Side-chain edits to a minibinder against a gammaproteobacterial sulfotransferase

The target is a sulfotransferase from Gammaproteobacteria, possibly just one domain of it: MAGMVPTGGSRDCLRPASGGSAPVSPPRVQFVIGGVQKGGTTALARYMAQHPDVRLPHGKEAHVFDAPSFDESWDVARVDAAYAPHFAGQPPGGVHGDATPIYMLHPLLVERIARYNPQMRWILLLRDPAERAISHFNMERRRGLEHWPLLPALLLERFRLSGHGDDFSDRSPLRTYSYRLRGDYVRQLDAIHAHFPAAQVKLLRSDRLRRAPQSCLEEIFDFLGLPPPRSPIDVAPVFEGGYRAPGPLLSGFVRWLFRRERRELARRYGIRF

The starting binder has 66 residues: MEKKILKKLKKVMKFLSPEDEDKLAKKLAEYASKGPPWPEMSEKQKEEFYEELLKIGEELEKEAKE

Predicted complex (target, then binder):
Amino acid sequence: MAGMVPTGGSRDCLRPASGGSAPVSPPRVQFVIGGVQKGGTTALARYMAQHPDVRLPHGKEAHVFDAPSFDESWDVARVDAAYAPHFAGQPPGGVHGDATPIYMLHPLLVERIARYNPQMRWILLLRDPAERAISHFNMERRRGLEHWPLLPALLLERFRLSGHGDDFSDRSPLRTYSYRLRGDYVRQLDAIHAHFPAAQVKLLRSDRLRRAPQSCLEEIFDFLGLPPPRSPIDVAPVFEGGYRAPGPLLSGFVRWLFRRERRELARRYGIRF
Amino acid sequence: MEKKILKKLKKVMKFLSPEDEDKLAKKLAEYASKGPPWPEMSEKQKEEFYEELLKIGEELEKEAKE
């Protein structure tokens, strides 16, 4: 049997396929909120899920492409099948996404996504990389996975990650201790743009989402080819757990560690932290 | 102890380029690779780590000020 995907104008490129006489195929994921961890992706996913035409995985993060069980031989249909349980019980149709913030981190994951859907749209929330690193560190302390003080954890990160550059196992050093690595935005954006044109990548500042969530959502829905929602979206802040900010001296040192990154991000992408 | 090292290092930081940042990280990782991970360090080893950090920073400052 064959389902035919409508190939209408650009406004319909993200619409679900319509099967004529055949059963509806599993949904195809059409966008990722692919980063950055600690950049507000939970809040964004919660806001976007209120749009009647947006479908997100149960629990927001499907972890399909970064799963240790991911098989490089999987074709598109097999990846669709891996996604299908994550959307179980949701209404048919709509635009399907995945809010897994590790996806931007590693070029292997970007390559897997490109093979799956070369039309994939990326939504990326970028946060001051020093602030992101500190937030990440405090999250791992609250989880009981980080026992080092902040300064050694940042200075010796390369050492802790050594031999684990492709280790996606649960709680691996790559997932847990990548405080600086995840803040290396220019390298990650370059890897994405090796596969995806700029028109398929929406960059937003995390502080803008916090200060002006409605305008951010308007841009995101337009980016996805969706009309404004009929009902207002509840943009109440999403609490992510508190932590004590480091004192000014330690905070200044953490910002200094990202001096090159901030300069290159501003030069290459026009984004200033 | 950490605060004392950071105060001294702050004075050095204004002379360090981003390339010096890479050098500092590489030298410190090389030093640390010769010993146990942080939770297994004695208090003396932790002190020596911070002293080495400052030593590397000061060496890079001298090179930068030439």
């Amino acid at each position: 049997m064959a389902g035919m995907v409508p190939t209408g104008g650009s406004r319909d490129c993200l619409r679900p396929a319509s099967g004529g006489s055949a059963p509806v195929s599993p949904p195809r994921v059409q966008f990722v909120i692919g980063g950055v961890q600690k950049g507000g992706t939970t809040a964004l996913a919660r806001y976007m899920a209120q749009h009647p035409d947006v479908r997100l995985p149960h629990g927001k993060e499907a972890h399909v492409f970064d799963a240790p069980s991911f098989d490089e031989s999987w074709d598109v249909a097999r990846v669709d099948a891996a996604y299908a349980p994550h959307f179980a019980g949701q209404p048919p149709g709509g635009v399907h996404g995945d809010a897994t913030p590790i996806y931007m981190l590693h070029p292997l994951l970007v390559e897997r996504i490109a093979r799956y859907n070369p039309q994939m749209r990326w939504i990326l929330l970028l946060r001051d990389p020093a602030e992101r690193a500190i937030s990440h560190f405090n999250m791992e302390r609250r989880r009981g996975l980080e026992h080092w003080p902040l300064l050694p954890a940042l200075l010796l990160e390369r050492f802790r990650l050594s031999g684990h550059g492709d280790d996606f196992s649960d709680r691996s050093p790559l997932r847990t201790y990548s405080y600086r690595l995840r803040g290396d935005y220019v390298r990650q954006l370059d890897a994405i743009h090796a596969h995806f044109p700029a028109a398929q990548v929406k960059l937003l500042r995390s502080d803008r989402l916090r200060r002006a969530p409605q305008s951010c959502l308007e841009e995101i829905f337009d980016f996805l080819g969706l009309p404004p929602p009929r009902s207002p979206i509840d943009v109440a802040p999403v609490f992510e757990g508190g932590y004590r900010a480091p004192g000014p001296l330690l905070s200044g040192f953490v910002r200094w560690l990202f001096r090159r990154e901030r300069r290159e991000l501003a030069r290459r992408y026009g984004i200033r932290f | 102890m950490e605060k004392k090292i950071l105060k001294k290092l702050k004075k050095v930081m204004k002379f360090l380029s981003p390339e010096d940042e890479d050098k500092l990280a590489k030298k410190l990782a090389e030093y640390a690779s010769k010993g146990p991970p942080w939770p297994e360090m004695s208090e003396k080893q932790k002190e020596e780590f911070y002293e080495e950090l400052l030593k590397i920073g000061e060496e890079l400052e001298k090179e930068a000020k030439e």

The site is a mostly helical, hydrophobic patch built from two stretches of the target. One supplies Trp148, Pro149, Leu151, Pro152, Leu155, Leu156 and Phe159, and the other Leu249, Leu250, Phe253, Trp256 and Leu257. Target arginines, including Arg158, Arg259 and Arg260, add positive charge. The binder has three helices. The first lies mainly against the stretch around target Phe253, the second reaches both stretches, and the third meets target Leu155 and Leu156, while the loop before it covers target Trp148.

All structures and effects on binding here are computed predictions, not measurements. Each step makes one edit to the incumbent, meaning the best design so far, and is judged against it.

Step 1 changes glutamate 19 to threonine, and with it the binder appears, in the prediction, to bind less tightly. Glu19 sits near the start of the binder's second helix and has no steady contact with the target, yet the variant cannot be placed reliably. The contacts don't explain this. Threonine's lower helix preference, or the loss of negative charge near an arginine-rich surface, might contribute.

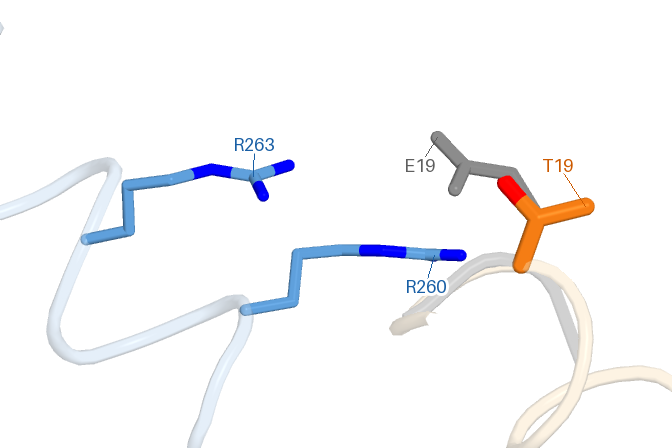
Glutamate 19 to threonine, overlaid on the incumbent's pose, with the old side chain gray, the new one orange and target Arg260 and Arg263 blue. Each close-up shows one of several predicted models, with close polar atoms joined by dashes; the text counts only contacts that most of the models share.

Step 2 is leucine 53 to tyrosine, and if I had to sum up the prediction in a word, it'd be neutral. Either side chain rests against target Leu155 from the third helix. The binder shifts, bringing its Lys3 onto target Leu249 and its Lys10 onto Phe253 and Trp256. In exchange, it gives up contacts from Glu2 to target Leu151 and from Pro18 to Arg260, plus a backbone hydrogen bond to Arg259. The gains and losses seem to cancel, and Leu53 stays.

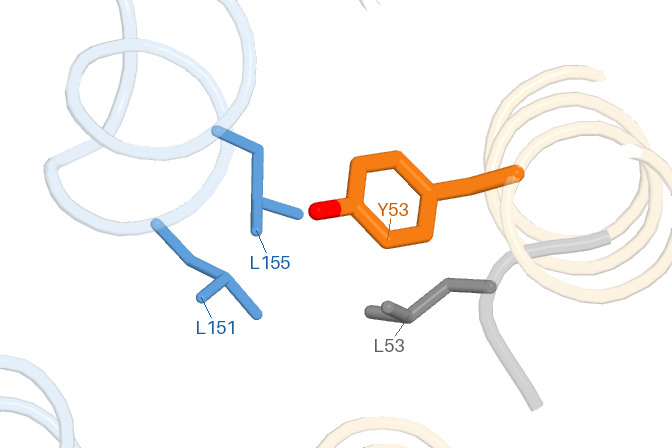
Leucine 53 to tyrosine, with target Leu151 and Leu155.

Bottom line on step 3, serine 33 to glutamate: poorer predicted binding. Ser33, late in the binder's second helix, lies against target Phe159, whereas the glutamate variant finds no convincing position. A longer, charged side chain is probably a poor neighbor for a phenyl ring, which offers little to replace the water around a carboxylate.

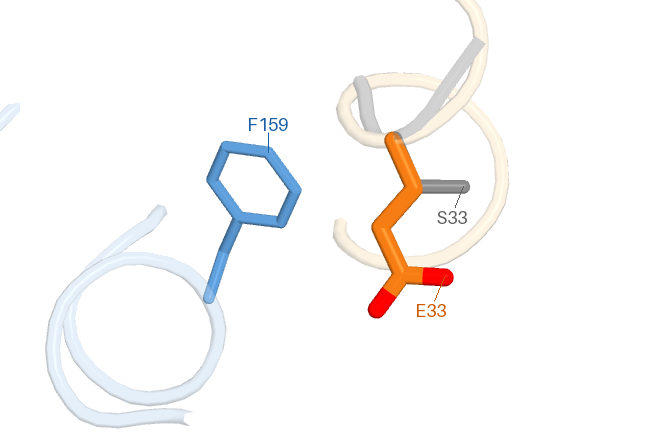
Serine 33 to glutamate, overlaid on the incumbent's pose beside target Phe159.

In step 4, the likely effect of alanine 32 to tryptophan is that modelled binding gets weaker. The methyl group of binder Ala32 meets target Leu156, and with tryptophan there the complex becomes uncertain. The surroundings are hydrophobic, so I suspect size is the trouble: an indole may not fit where the second helix runs this close to the target.

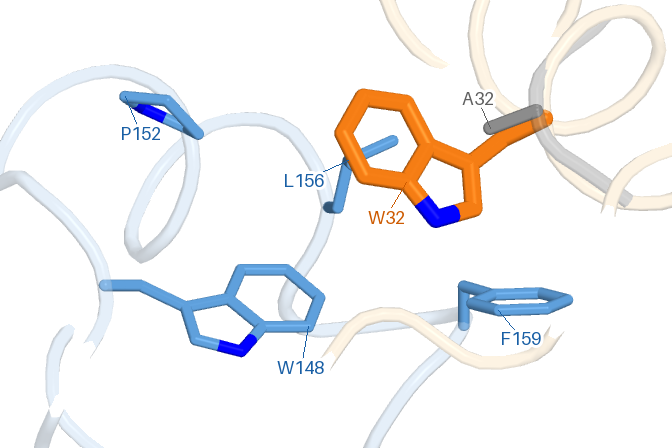
Alanine 32 to tryptophan, overlaid on the incumbent's pose among target Trp148, Pro152, Leu156 and Phe159.

Step 5 takes alanine 29 to valine, and the predicted complex is far looser than the incumbent's. Binder Ala29, about a turn before Ala32, only grazes target Leu156, and the valine variant has no dependable placement. Valine branches right beside the backbone, so its extra bulk could hold the helix away from the target.

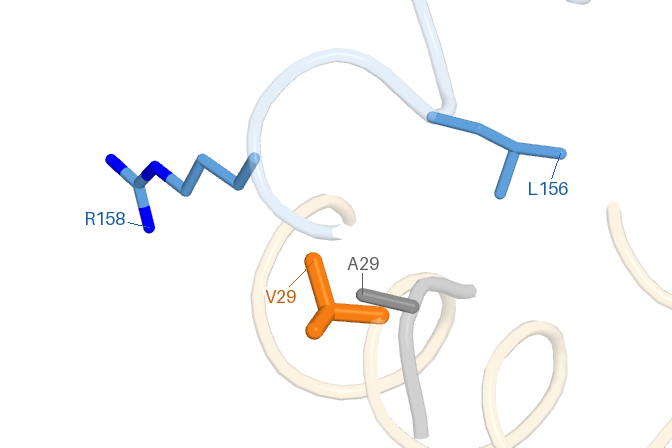
Alanine 29 to valine, overlaid on the incumbent's pose near target Leu156 and Arg158.

With leucine 6 to isoleucine in step 6, the binder is predicted to bind far more tightly. This first-helix position touches target Leu151, Leu249, Leu250 and Phe253 both before and after, so the differences lie around it. Binder Lys3 gains target Leu249, Lys10 gains Trp256, and the backbone hydrogen bond from binder Leu16 moves from Arg259 to Arg260. Binder Met13 and Glu21 come off target Phe253 and Trp256, respectively. My reading is that moving the side chain's branch point keeps the hydrophobic match while seating the helix better. Ile6 is carried forward.

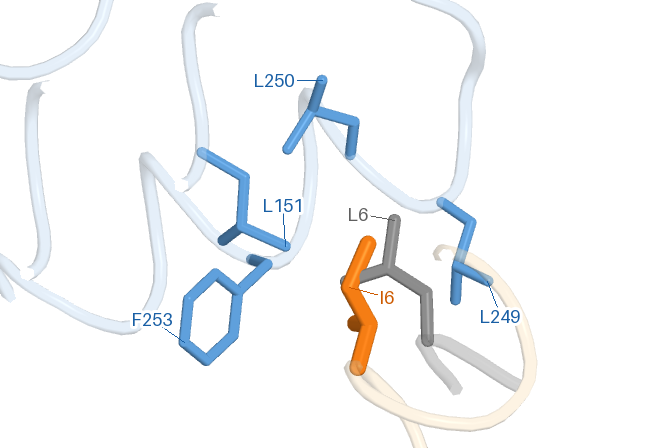
Leucine 6 to isoleucine, with target Leu151, Leu249, Leu250 and Phe253.

Step 7 is serine 33 to asparagine, and in a word the prediction is worse. Asparagine lies against target Phe159 just as serine does, so the contacts offer no explanation. Taken with the glutamate result, it suggests that larger polar side chains suit this spot less well than serine.

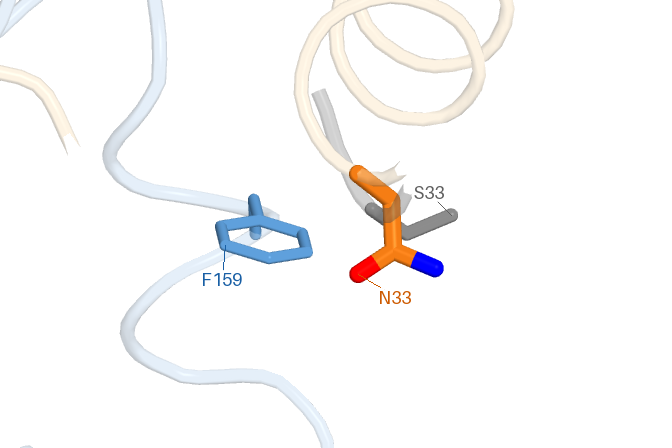
Serine 33 to asparagine, with target Phe159.

Bottom line on step 8, leucine 53 to methionine: much poorer predicted binding. In this incumbent, Leu53 only brushes target Leu155, yet methionine leaves the binder without a well-defined position. So light a contact hardly accounts for that. Since tyrosine was tolerated in the starting design, the issue may be how flexible methionine packs within the binder.

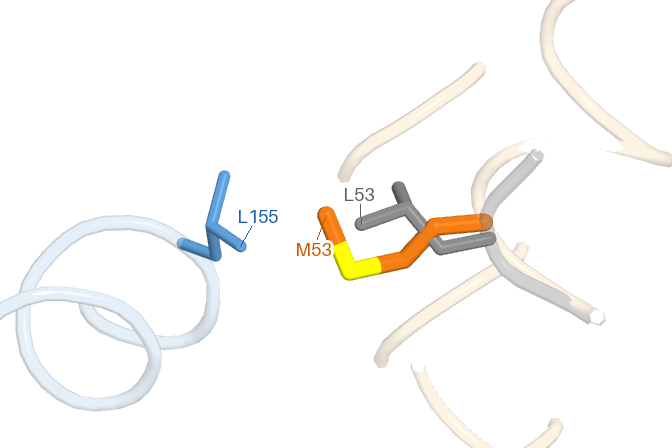
Leucine 53 to methionine, overlaid on the incumbent's pose beside target Leu155.

In step 9, the expected effect of glutamate 21 to arginine is that binding gets much weaker. Glu21, on the binder's second helix, now forms salt bridges with target Arg259 and Arg260. Reversing its charge removes that attraction and presumably adds repulsion, which would explain why no credible arrangement of the complex emerges.

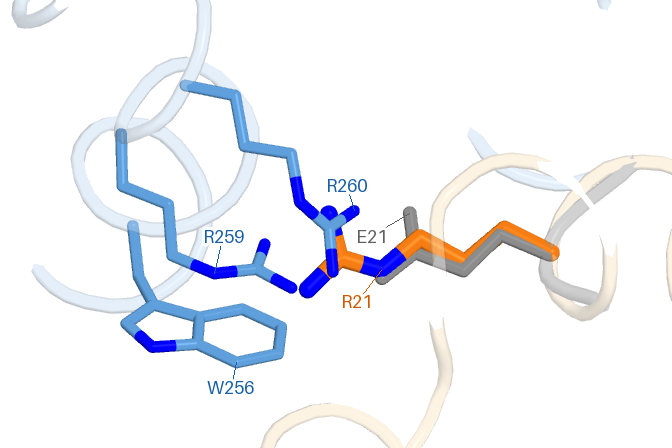
Glutamate 21 to arginine, overlaid on the incumbent's pose near target Trp256, Arg259 and Arg260.

Step 10 changes aspartate 22 to valine, and the modelled complex is far looser than the incumbent's. Binder Asp22 forms a salt bridge with target Arg158. Valine cannot do that, and the variant's placement is uncertain. The neighboring acids at 21 and 22 both appear to help fix the second helix against the target's arginines.

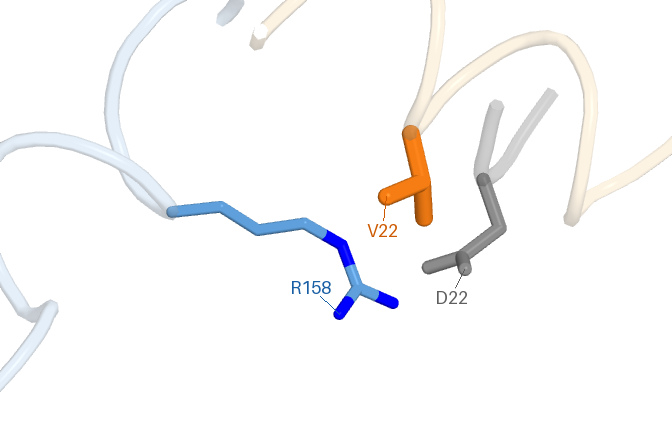
Aspartate 22 to valine, with target Arg158.

With lysine 14 to glutamate in step 11, the binder is predicted to bind more tightly. Lys14, late in the binder's first helix, makes only glancing contact with target Trp256. Glutamate keeps that and also just reaches Arg259. No salt bridge appears, so I infer a broader electrostatic benefit from replacing a positive charge with a negative one near the arginines. Glu14 joins Ile6 in the incumbent.

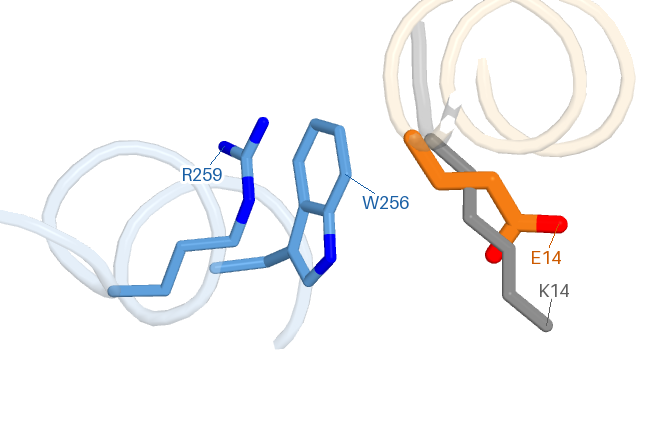
Lysine 14 to glutamate, with target Trp256 and Arg259.

Step 12 is alanine 32 to glycine, and I'd sum up the prediction as much worse. Binder Ala32 now rests on target Leu156 and Phe159, and glycine holds neither. The first helix also loses contacts with target Leu151 and Leu249, although binder Met13 gains Leu155 and Glu21 gains a salt bridge to Arg180. Given the tryptophan result, position 32 seems to need a small side chain, and glycine's flexibility may cost something too.

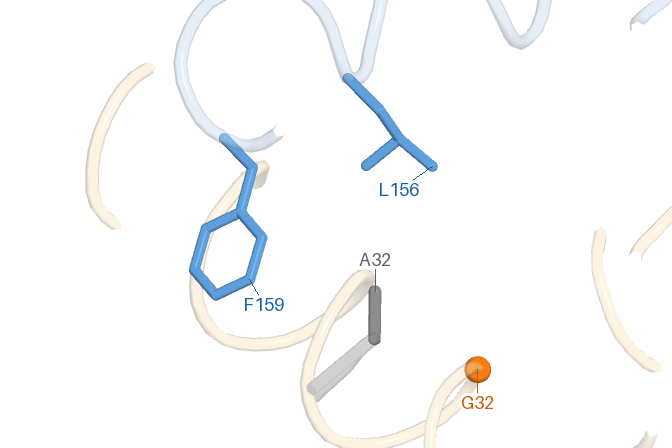
Alanine 32 to glycine, with target Leu156 and Phe159.

Bottom line on step 13, lysine 10 to leucine: far poorer computed binding. From the first helix, binder Lys10 lies across target Phe253 and Trp256, while leucine reaches only Phe253. Other contacts reshuffle, with gains at target Phe253 and Pro152 and losses at Leu151, Leu155 and Arg158. Lysine's long carbon chain and charged tip can both suit aromatic rings, which may be why a shorter, greasier residue is no substitute.

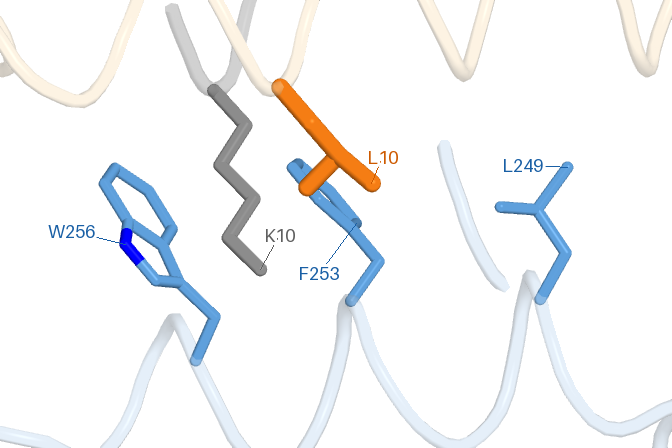
Lysine 10 to leucine, with target Leu249, Phe253 and Trp256.

In step 14, the predicted effect of lysine 3 to phenylalanine is that binding gets much weaker. Both side chains touch target Leu249. Along the same helix, however, binder Glu2 and Ile6 lose target Leu151, and Leu9 loses Leu155. The rigid ring may nudge the first helix out of place, and new contacts from binder Pro39 to target His147 and from Phe49 to Pro152 apparently don't compensate.

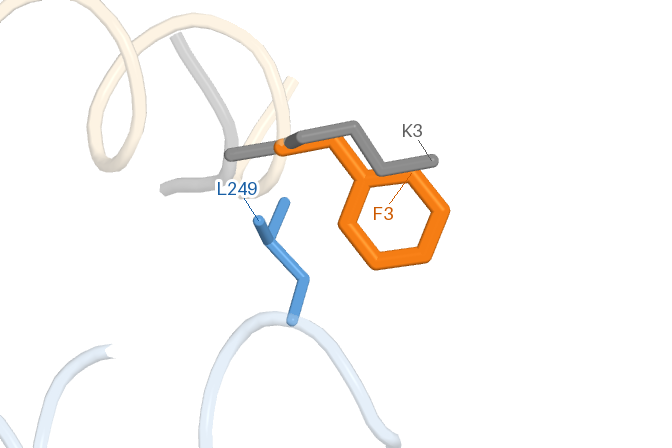
Lysine 3 to phenylalanine, with target Leu249.

Step 15 takes alanine 32 to methionine, and the complex is expected to be far looser than the incumbent's. Methionine keeps target Leu156 but trades Phe159 for Trp148. Binder Met13, Pro39 and Phe49 gain contacts, while Glu2 loses target Leu151 and Ile6 loses both Leu151 and Phe253. Extra length here probably disturbs packing across the interface. Alanine has now fared better than both larger and smaller replacements.

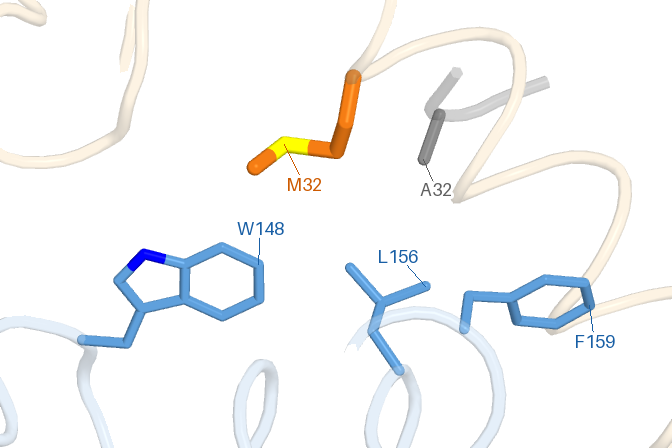
Alanine 32 to methionine, with target Trp148, Leu156 and Phe159.

With serine 17 to glutamine in step 16, the modelled binder appears to bind far less tightly. Either residue merely skims target Arg260 from the loop between the first two helices. Elsewhere, binder Leu9 loses target Leu155 and Lys26 loses Arg158. The local contacts don't explain so large a drop. Serine often caps the start of a helix, and losing such a cap is one possibility.

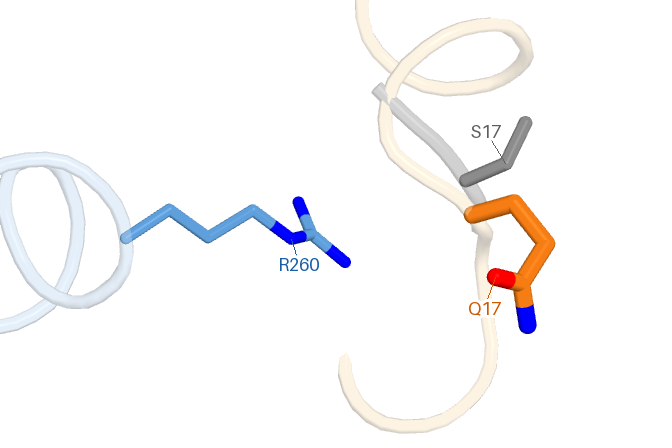
Serine 17 to glutamine, with target Arg260.

Step 17 is alanine 29 to glycine, and my word for the prediction is better. Binder Ala29 sits against target Phe159 in this incumbent, whereas glycine only lightly touches Leu156 and Phe159. Binder Met13 gains target Leu155 and Phe253, and Glu21 adds a salt bridge to Arg180, while Glu2 and Ile6 leave Leu151 and Lys26 leaves Arg158. Since valine fared so poorly here, I infer that less bulk lets the binder settle more favorably. Gly29 is carried forward.

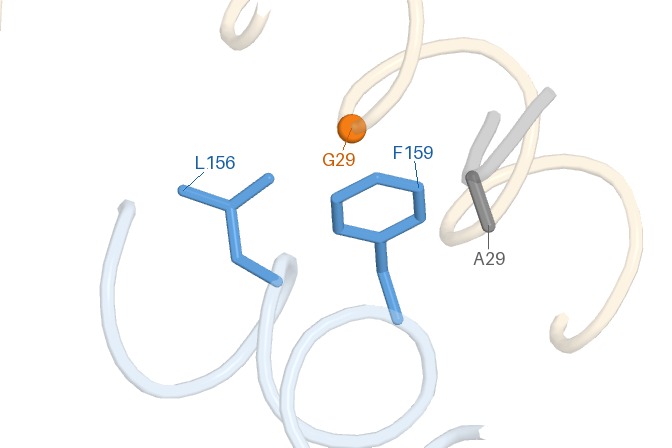
Alanine 29 to glycine, with target Leu156 and Phe159.

Bottom line on step 18, leucine 24 to tyrosine: predicted binding is about the same. Leu24, on the binder's second helix, has no lasting contact with the target, and tyrosine reaches target Leu155. Binder Leu28 also gains Leu155, but Leu9 loses it and Met13 loses Phe253. This looks like packing redistributed without net benefit, so Leu24 stays.

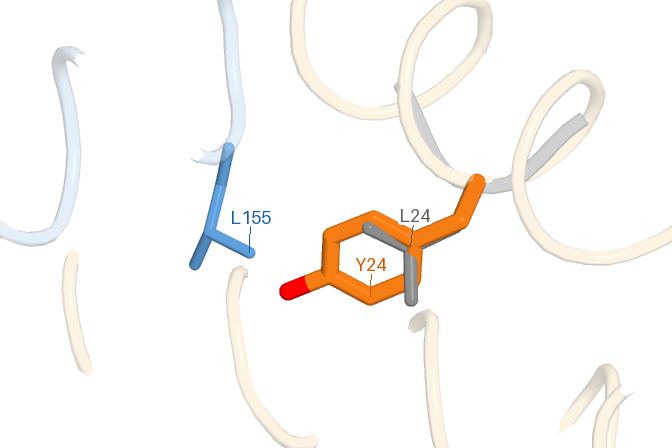
Leucine 24 to tyrosine, with target Leu155.

The best design overall combines leucine 6 to isoleucine, lysine 14 to glutamate and alanine 29 to glycine: MEKKIIKKLKKVMEFLSPEDEDKLAKKLGEYASKGPPWPEMSEKQKEEFYEELLKIGEELEKEAKE

It is predicted to bind far better than the starting design, and its interface is modelled with confidence.

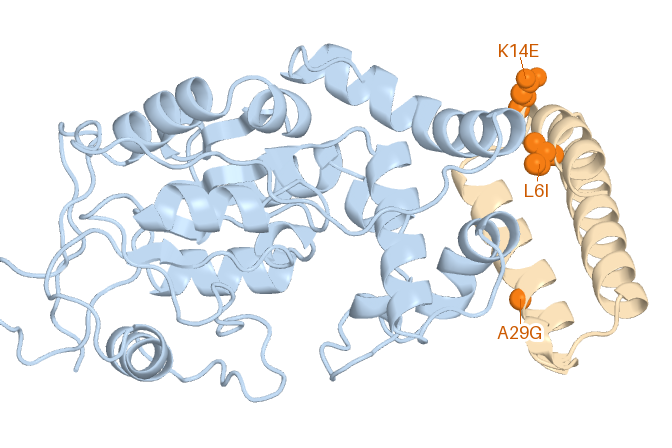
The whole final complex, with the target pale blue, the binder pale orange and the side chains that differ from the start as orange spheres.

For this target, the predictions favor a closely fitted hydrophobic face with acids placed toward the arginines. On the binder's first helix, that means isoleucine at 6 against target Leu249, Leu250 and Phe253, with lysines at 3 and 10 lying along Leu249 and the Phe253 and Trp256 rings, respectively. Binder Glu21 pairs with target Arg180, Arg259 and Arg260, binder Asp22 pairs with Arg158, and glutamate is preferred to lysine at 14. Where the second helix passes target Leu156 and Phe159, small residues do best: glycine at 29, alanine at 32 and serine at 33. Binder Leu9, Met13, Leu28, Trp38, Pro39, Met41, Phe49 and Tyr50 supply further packing, though no edit tests them.

The predictions disfavor added bulk at binder positions 29, 32 and 33, glycine at 32, and loss of the acids at 21 and 22. They also disfavor phenylalanine at 3 and leucine at 10, despite the hydrophobic surface those positions face. Binder Ser17, Glu19 and Leu53 are worth keeping too, since even residues with little or no target contact can cost predicted binding when replaced.